# A nanobody against a PilZ domain-containing protein

The site on this PilZ domain-containing protein posed a problem of mixed chemistry. Hydrophobic side chains on its strands and a neighbouring loop lay among charged and polar groups, so a binder had to cover the greasy surface while leaving those groups with water or a hydrogen-bonding partner.

Target sequence: MDQAVTTTDRSPCPRNDRLDTMSAEKERKVRKARRVELRCTLRFSSGEIEGDATVTNISTSGCRAESDINMAEGLDVQVILQLPNQSLPVNVERASVRWVSGNAFGLSFNLFFPSERARLHTFLGHIK

Starting nanobody (VHH): QVQLVESGGGLVQAGGSLRLSCAVSGRLSFNAAYGWFRQAPGKEREFVATIMRVFENQLYADSVKGRFTISRDTAKNMVFLQMNSLKIEDTALYYCAVLQYAFGYDVEQPEFYDYWGQGTQVTVSS

The predicted pose of the binder on its target:
């Protein structure tokens, strides 16, 4: 049910703004989760198997990660994210492997408790 | 089904130290948390410390920060509470507890914990 989202945009000098800004970027940007470059540890579980991966970028709707464990497209996992400077890790109740390339793979975050999604959103809003 | 057995309580002088242990048996979920709580006579059960099963992030009640340390021995499936600089007000029955699905819940609230031990008494004398 989700989408890859983020806001990219960011601030100029006005000469421009003109017609577009006004446009392009402002209202819509908050609708799409922004991908942030971030390195942190993720632990995943598919029931019987638990493994670690390193996140290399992340948004509220998904992440790119790398692991020595062979991941398969379509695999569903629970995910726990160890974010820097957070007293508790963040839980994603269900994520799916959307693609695999070598040791890297992409996850879509399909299901959160609302409070956990809010925690991730707040955290990412404080990055850059 | 999870079972918890605390040990290590006893009588200790103020300023002293004591280490509580909790033997945990049974299947724990990926999302589990372990907690220590305490209850003094006439008072409600209160939060002391929690440690997450994954990544082992820790939280402490303000009243014990810097004096108590929660830890785990994963190989032996044990949870510990090291208590230093004990005060008379630390006197209580100490309980180990497990919350199988910690995320989405306030891990400091005892009513969310699914399994509890019988408790071990800590008495701090002047």
């Amino acid at each position: 049910m989700d989408q890859a989202v983020t806001t990219t945009d960011r601030s100029p000098c006005p000469r421009n703004d003109r017609l577009d800004t006004m446009s392009a970027e402002k209202e819509r940007k908050v609708r799409k989760a922004r991908r942030v470059e971030l390195r942190c540890t993720l632990r995943f579980s598919s029931g019987e198997i638990e493994g670690d991966a390193t996140v290399t970028n992340i948004s509220t709707s998904g992440c790119r990660a790398e692991s020595d464990i062979n991941m398969a497209e379509g695999l569903d996992v629970q995910v726990i994210l160890q974010l820097p400077n957070q007293s508790l890790p963040v839980n994603v109740e269900r994520a799916s492997v959307r693609w695999v390339s070598g040791n890297a793979f992409g996850l879509s975050f399909n299901l959160f408790f609302p409070s956990e999604r809010a925690r991730l959103h707040t955290f990412l809003g404080h990055i850059k | 089904q999870v079972q918890l057995v605390e040990s290590g309580g006893g009588l200790v002088q103020a300023g002293g130290s004591l280490r509580l242990s909790c033997a945990v048996s049974g299947r724990l979920s990926f999302n589990a948390a372990y907690g220590w709580f305490r209850q003094a006579p006439g008072k409600e059960r209160e939060f002391v410390a929690t440690i997450m099963r994954v990544f082992e992030n820790q939280l402490y009640a303000d009243s014990v920060k810097g004096r108590f340390t929660i830890s785990r021995d994963t190989a032996k499936n044990m949870v510990f509470l090291q208590m230093n600089s004990l005060k008379i007000e630390d006197t209580a029955l100490y309980y180990c507890a497990v919350l199988q699905y910690a995320f989405g819940y306030d891990v400091e609230q005892p009513e969310f914990y699914d399994y509890w031990g019988q408790g071990t008494q800590v008495t701090v004398s002047s």

All structures and effects on binding described here came from computational prediction, with no laboratory measurement. Residues are numbered sequentially along each chain, not by an antibody scheme.

At the start, the binder's Phe30 in CDR1, Val54 and Phe55 in CDR2, and Phe103 in CDR3 converged on target Ile80. CDR2 also covered the target loop around Leu88, and its Arg53 formed a salt bridge with target Glu50.

## The strand face and its neighbouring loop

Step 1 combined Met52Phe, Gln58Asn and Phe103Asp, and its predicted affinity came out far behind that of the starting design. Binder Met52 had rested on target Leu88, Gln58 had grazed target Ser87, and Phe103 had covered target Ile80, Pro89, Asn91 and Glu116. The variant could not be placed reliably. A carboxylate beside nonpolar surface and a glutamate was a plausible liability, although the mutations were not separated. The starting design remained the current lead.

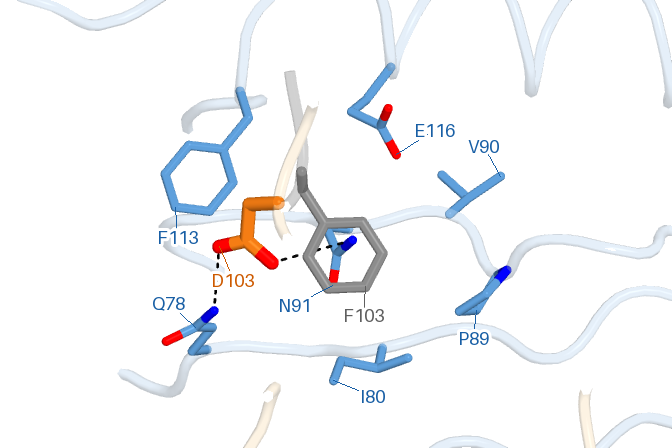
Phe103Asp, with the old side chain gray, the new one orange and target residues blue, including Ile80, Pro89, Asn91 and Glu116. Only one of the repeated predictions is pictured each time, with dashes for its possible hydrogen bonds; only those that persist from model to model count as bonds in the text.

Step 2 made Phe30Met, and the predicted consequence was stronger binding. The phenylalanine had spanned target Arg43, Phe44, Ser45, Glu50, Gln78 and Ile80. Methionine kept the contacts with Arg43, Ser45, Gln78 and Ile80, while the binder's Asn31 gained a hydrogen bond to target Gln78. A flexible, still hydrophobic side chain may have let CDR1 settle more comfortably on the strands. This variant became the current lead.

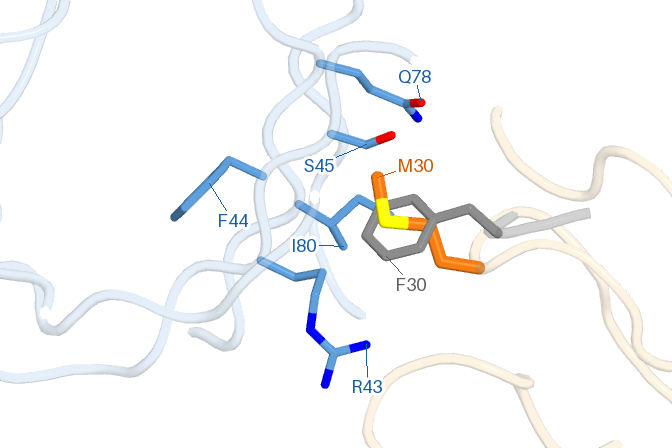
Phe30Met against target Arg43, Phe44, Ser45, Gln78 and Ile80, with the old binder laid onto the new pose.

## CDR3 and the adjoining loops

The step 3 variant, Asp106Asn with Gln109Ala and Phe112Ser, was classed by the prediction as affinity-enhancing. None of these CDR3 positions held a steady contact with the target before or after, so the contacts did not explain the gain. Removing a charge and trimming side chains might have altered how the loop sat. All three mutations were carried forward.

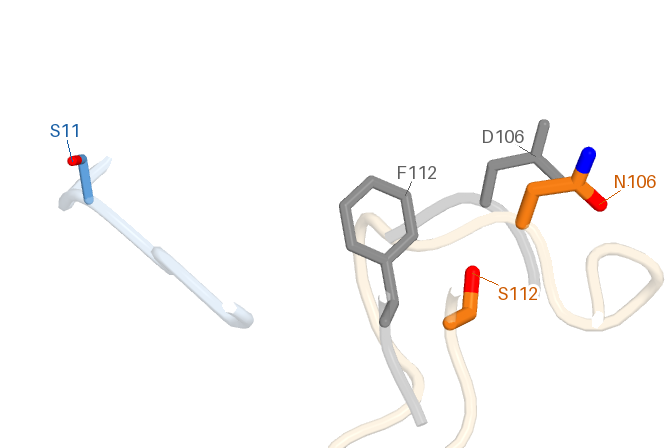
Phe112Ser and Asp106Asn, shown with target Ser11.

Step 4 brought Ala33Trp, Ala102Pro and Phe103Ala, which were expected to leave the nanobody far less able to bind than the current lead. Neither original alanine had engaged the target steadily, whereas Phe103 had lain against target Ile80, Pro89 and Asn91. No dependable complex emerged. Added bulk in CDR1, a constrained CDR3 backbone and the missing ring were all possible causes, and the set was dropped.

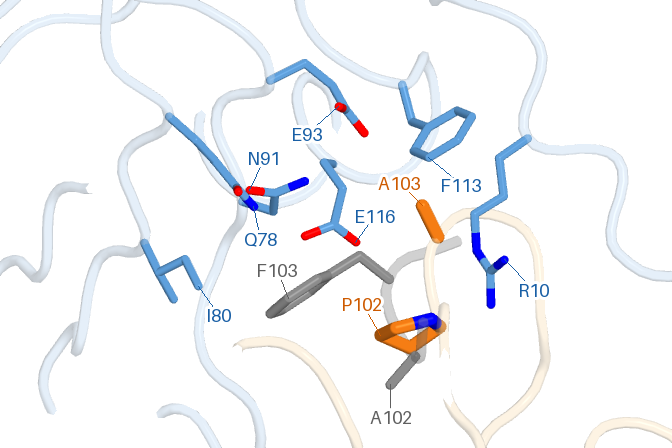
Phe103Ala and Ala102Pro laid onto the earlier pose, with target Arg10, Ile80, Asn91 and Phe113 among the residues drawn.

With Met52Asp, Tyr101Asn and Phe103Ala in step 5, the modelled association seemed to deteriorate. Asp52 kept methionine's contact with target Pro89 but lost Leu88. Tyr101 had hydrogen-bonded to target Asn91 and Glu93 and leaned on Phe113, whereas Asn101 only brushed Glu93. Ala103 met target Asn91 and Glu116 but no longer reached Ile80 or Pro89.

Elsewhere, binder Asn57 gained a hydrogen bond to target Gln82, and binder Asn31 lost its bond to target Gln78. Poorer coverage of the hydrophobic patch was a reasonable reading of the result, and the current lead stood.

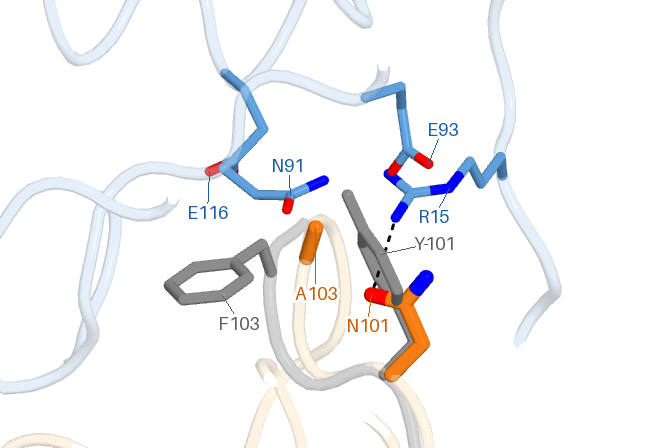
Phe103Ala and Tyr101Asn near target Arg15, Asn91, Glu93 and Glu116, with the old binder laid onto the new pose.

Step 6 joined Ala33Trp, Ala102Pro and Tyr105Arg, and the computed affinity fell far behind the current lead's. Of the replaced residues, only Tyr105 had made a steady contact, against target Arg10. An arginine there could have set like charges side by side, but there was no trustworthy pose in which to check this. The discarded set also shared its other mutations with step 4.

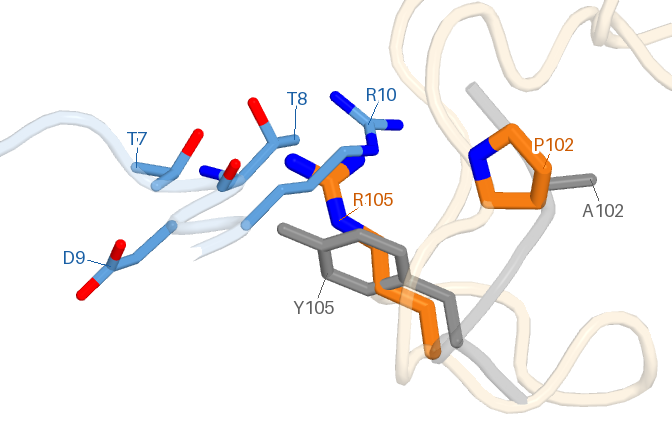
Tyr105Arg and Ala102Pro laid onto the earlier pose, beside target Thr7, Thr8, Asp9 and Arg10.

Step 7 made Ala102Pro alone, with weakened binding as the predicted consequence. Neither residue touched the target steadily, yet binder Met30 lost its contact with target Ile80, and binder Phe103 lost target Pro89. Proline restricts the backbone and removes an amide hydrogen, so it probably acted through the shape of CDR3. It was not kept, and it may have contributed to the losses in steps 4 and 6.

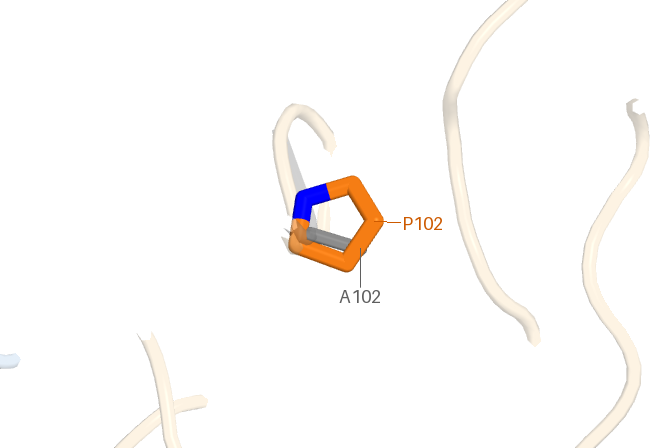
Ala102Pro, with the old binder laid onto the new pose and no target residue close enough to draw.

In step 8, the combination of Met52Asp, Ala102Pro and Phe103Ala was predicted to be strongly affinity-lowering. Met52 and Phe103 had between them covered target Ile80, Leu88, Pro89 and Asn91. The variant gave no reliable pose and was set aside. Removing that hydrophobic cover while constraining CDR3 may have compounded the costs seen in steps 5 and 7.

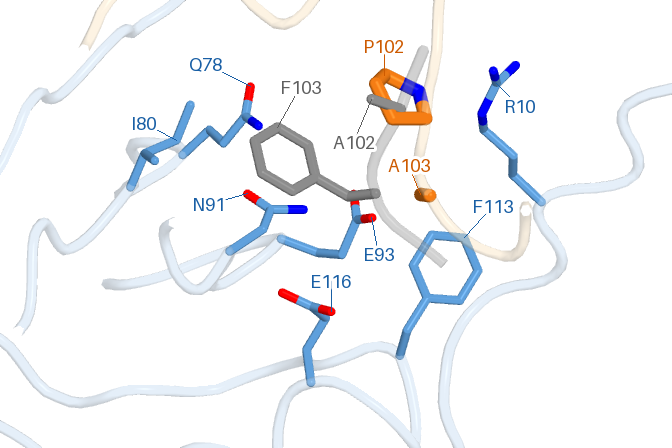
Phe103Ala and Ala102Pro laid onto the earlier pose, with target residues including Ile80, Asn91, Glu93 and Glu116.

## CDR2 and the hydrophobic patch

Step 9, Asn57Lys, was expected to leave the binder much less able to hold the target. Asn57 had hydrogen-bonded to the backbone of target Gln86 and Ser87 while nestling against Ser87, Leu88 and Pro89. A short amide suits such close backbone recognition, and the long, charged lysine probably could not reproduce the geometry. No convincing complex was found, and asparagine stayed.

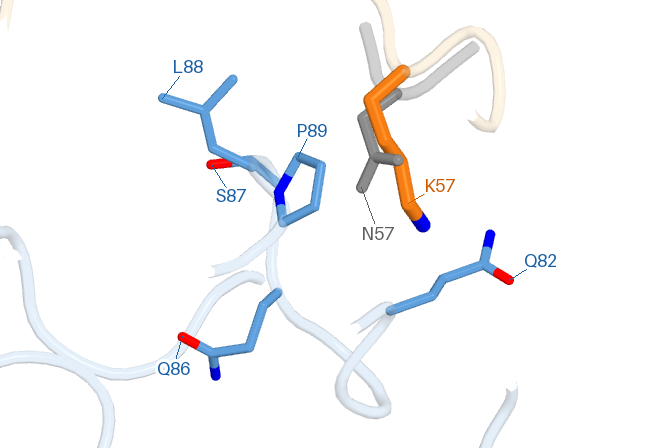
Asn57Lys beside target Gln82, Gln86, Ser87, Leu88 and Pro89.

With Phe55Tyr, Phe103Trp and Tyr105Ile in step 10, the predicted association deteriorated sharply. Phe55 had sat against target Thr41, Arg43, Ile80 and Gln82, Phe103 against target Ile80, Pro89 and Asn91, and Tyr105 against target Arg10. A buried hydroxyl, an oversized ring or a lost aromatic contact could each have mattered, but the variant's placement was too uncertain to tell. None was retained.

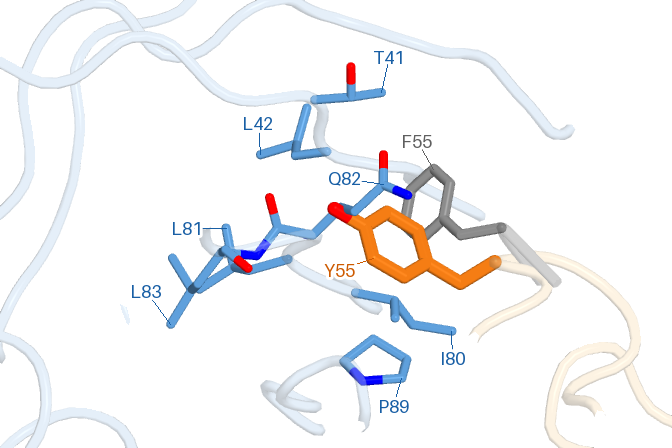
Phe55Tyr laid onto the earlier pose, among target residues including Thr41, Ile80, Gln82 and Pro89.

Step 11 introduced Met30Arg, Phe55Val and Tyr101Asp, and its modelled affinity came out far behind the current lead's. With no credible new pose, only the old contacts offered clues. Arg30 would have approached target Arg43, Val55 would have covered less of the strands, and Asp101 would have faced target Glu93, formerly the tyrosine's hydrogen-bond partner. The current lead was unchanged.

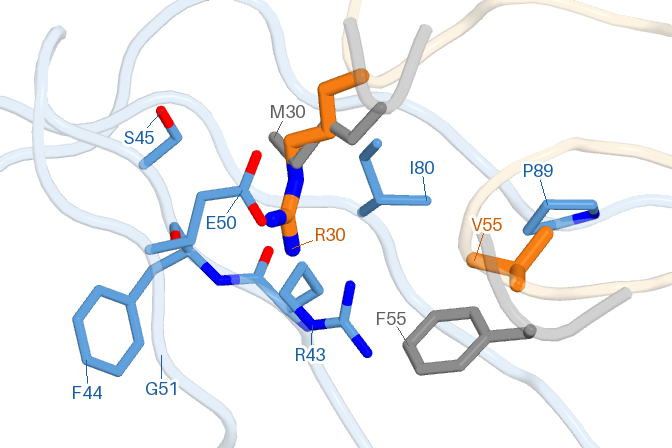
Phe55Val and Met30Arg laid onto the earlier pose, near target Arg43, Ser45, Glu50, Ile80 and Pro89.

Step 12 combined Ala33Trp, Met52Asp and Phe103Ala, and the predicted consequence was greatly strengthened binding. The pose shifted. Trp33 reached target Leu88, where alanine had made no steady contact, while Asp52 gave up Leu88 and only skimmed target Pro89. Ala103 left target Ile80 and Pro89 and sat against Asn91 and Phe113. Binder Met30 added target Phe44 and Val79, and binder Asn31 moved its hydrogen bond from target Gln78 to Asn91.

Each of these mutations had appeared in losing combinations, so their value evidently depended on context. The smaller residues may have made room for the indole, which in turn took over methionine's cover of target Leu88. All three entered the current lead.

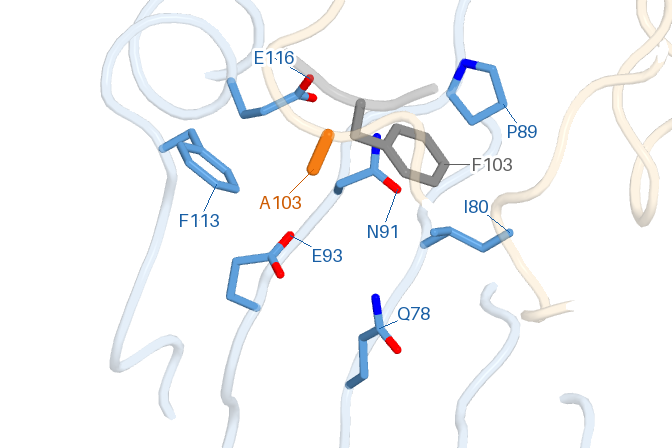
Phe103Ala among target residues including Ile80, Pro89, Asn91, Phe113 and Glu116.

Step 13, Asp52Val, was classed as affinity-lowering in the prediction. A glancing contact with target Pro89 gave way to an equally light one with Ile80. Binder Asn57 traded its hydrogen bond to target Gln82 for one to the Gln86 backbone, and the CDR3 backbone gained a bond to target Arg15 but lost one to Glu116. Position 52 therefore seemed to act indirectly, through the seating of the loops. Aspartate stayed.

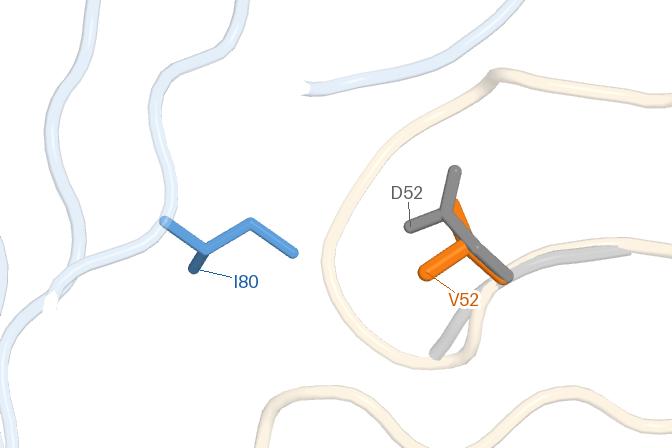
Asp52Val near target Ile80, with the old binder laid onto the new pose.

## The polar rim

Step 14, Arg27Gly, was predicted to leave the nanobody less able to bind. Arg27 in CDR1 had only grazed target Glu48, and glycine made no steady contact. So small a contact change explained little, though lost electrostatic attraction or a floppier loop could have contributed. Arginine was retained.

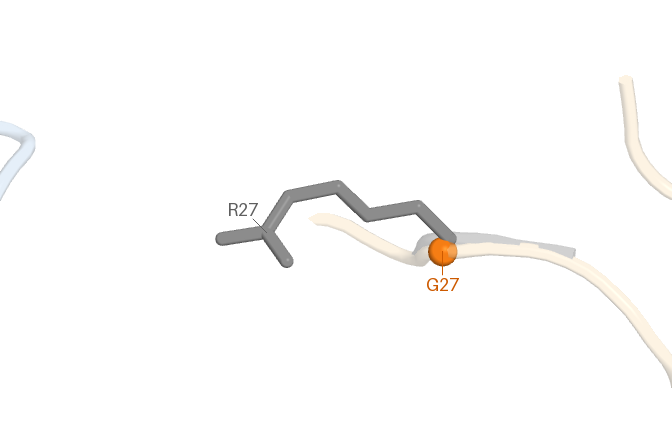
Arg27Gly, with the old binder laid onto the new pose and no target residue near enough to show.

With Tyr101Asn in step 15, the modelled association seemed to improve. In the shifted pose, Tyr101 no longer had a steady partner. Asn101 lightly touched target Arg15, Gln78 and Glu93, the backbone of binder Ala103 gained a hydrogen bond to target Arg15, and binder Tyr105 settled on target Pro14 and Arg15. Removing an idle ring may have let CDR3 close on this target loop. The mutation was kept.

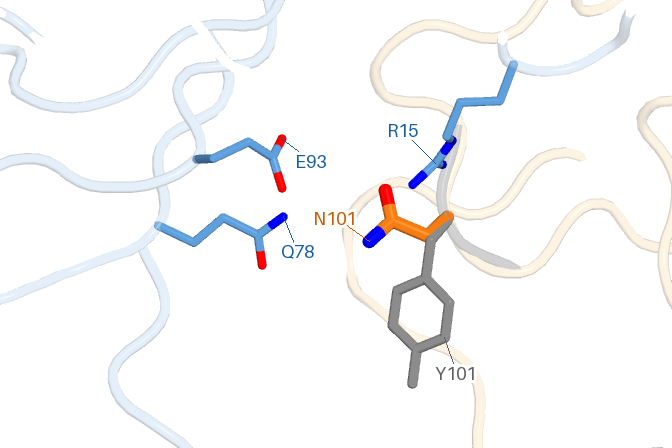
Tyr101Asn near target Arg15, Gln78 and Glu93, with the old binder laid onto the new pose.

## The whole interface

The best design was the step 15 variant, carrying Phe30Met, Ala33Trp, Met52Asp, Tyr101Asn, Phe103Ala, Asp106Asn, Gln109Ala and Phe112Ser. It was predicted to bind far better than the start, with a confidently modelled interface. It differed from the unsuccessful step 5 variant only by Ala33Trp, which isolated the tryptophan's value in that background.

Final sequence: QVQLVESGGGLVQAGGSLRLSCAVSGRLSMNAWYGWFRQAPGKEREFVATIDRVFENQLYADSVKGRFTISRDTAKNMVFLQMNSLKIEDTALYYCAVLQNAAGYNVEAPESYDYWGQGTQVTVSS

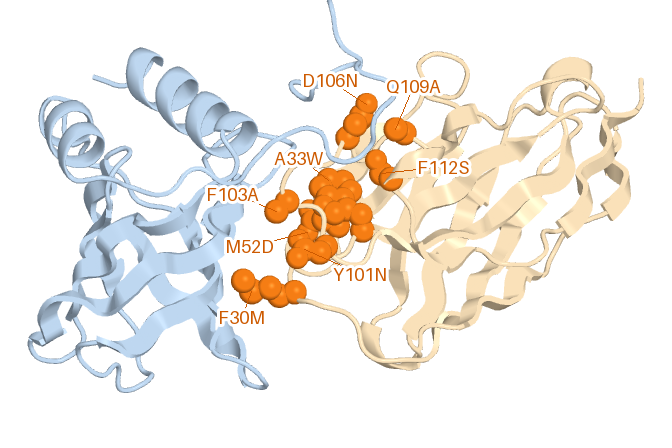
The final complex, with the target pale blue, the binder pale orange and side chains that differ from the start as orange spheres.

The predictions favored a hydrophobic centre, with flexible Met30, Val54 and aromatic Phe55 of the binder around target Ile80. They favored Trp33 over target Leu88 and Pro89 when it came with Asp52 and a small Ala103. Around this centre sat polar partners: the short amides of binder Asn31 and Asn57 for target Asn91 and Gln82, binder Arg53 for target Glu50, and the CDR3 backbone for target Arg15 and Glu116. In this pose, a compact Asn101 was preferred, with binder Tyr105 lying on target Pro14 and Arg15.

On the binder, the predictions disfavored proline at 102, lysine at 57, glycine at 27 and valine in place of Asp52. They also disfavored giving up both Met52 and Phe103 without Trp33 to cover the target's hydrophobic loop.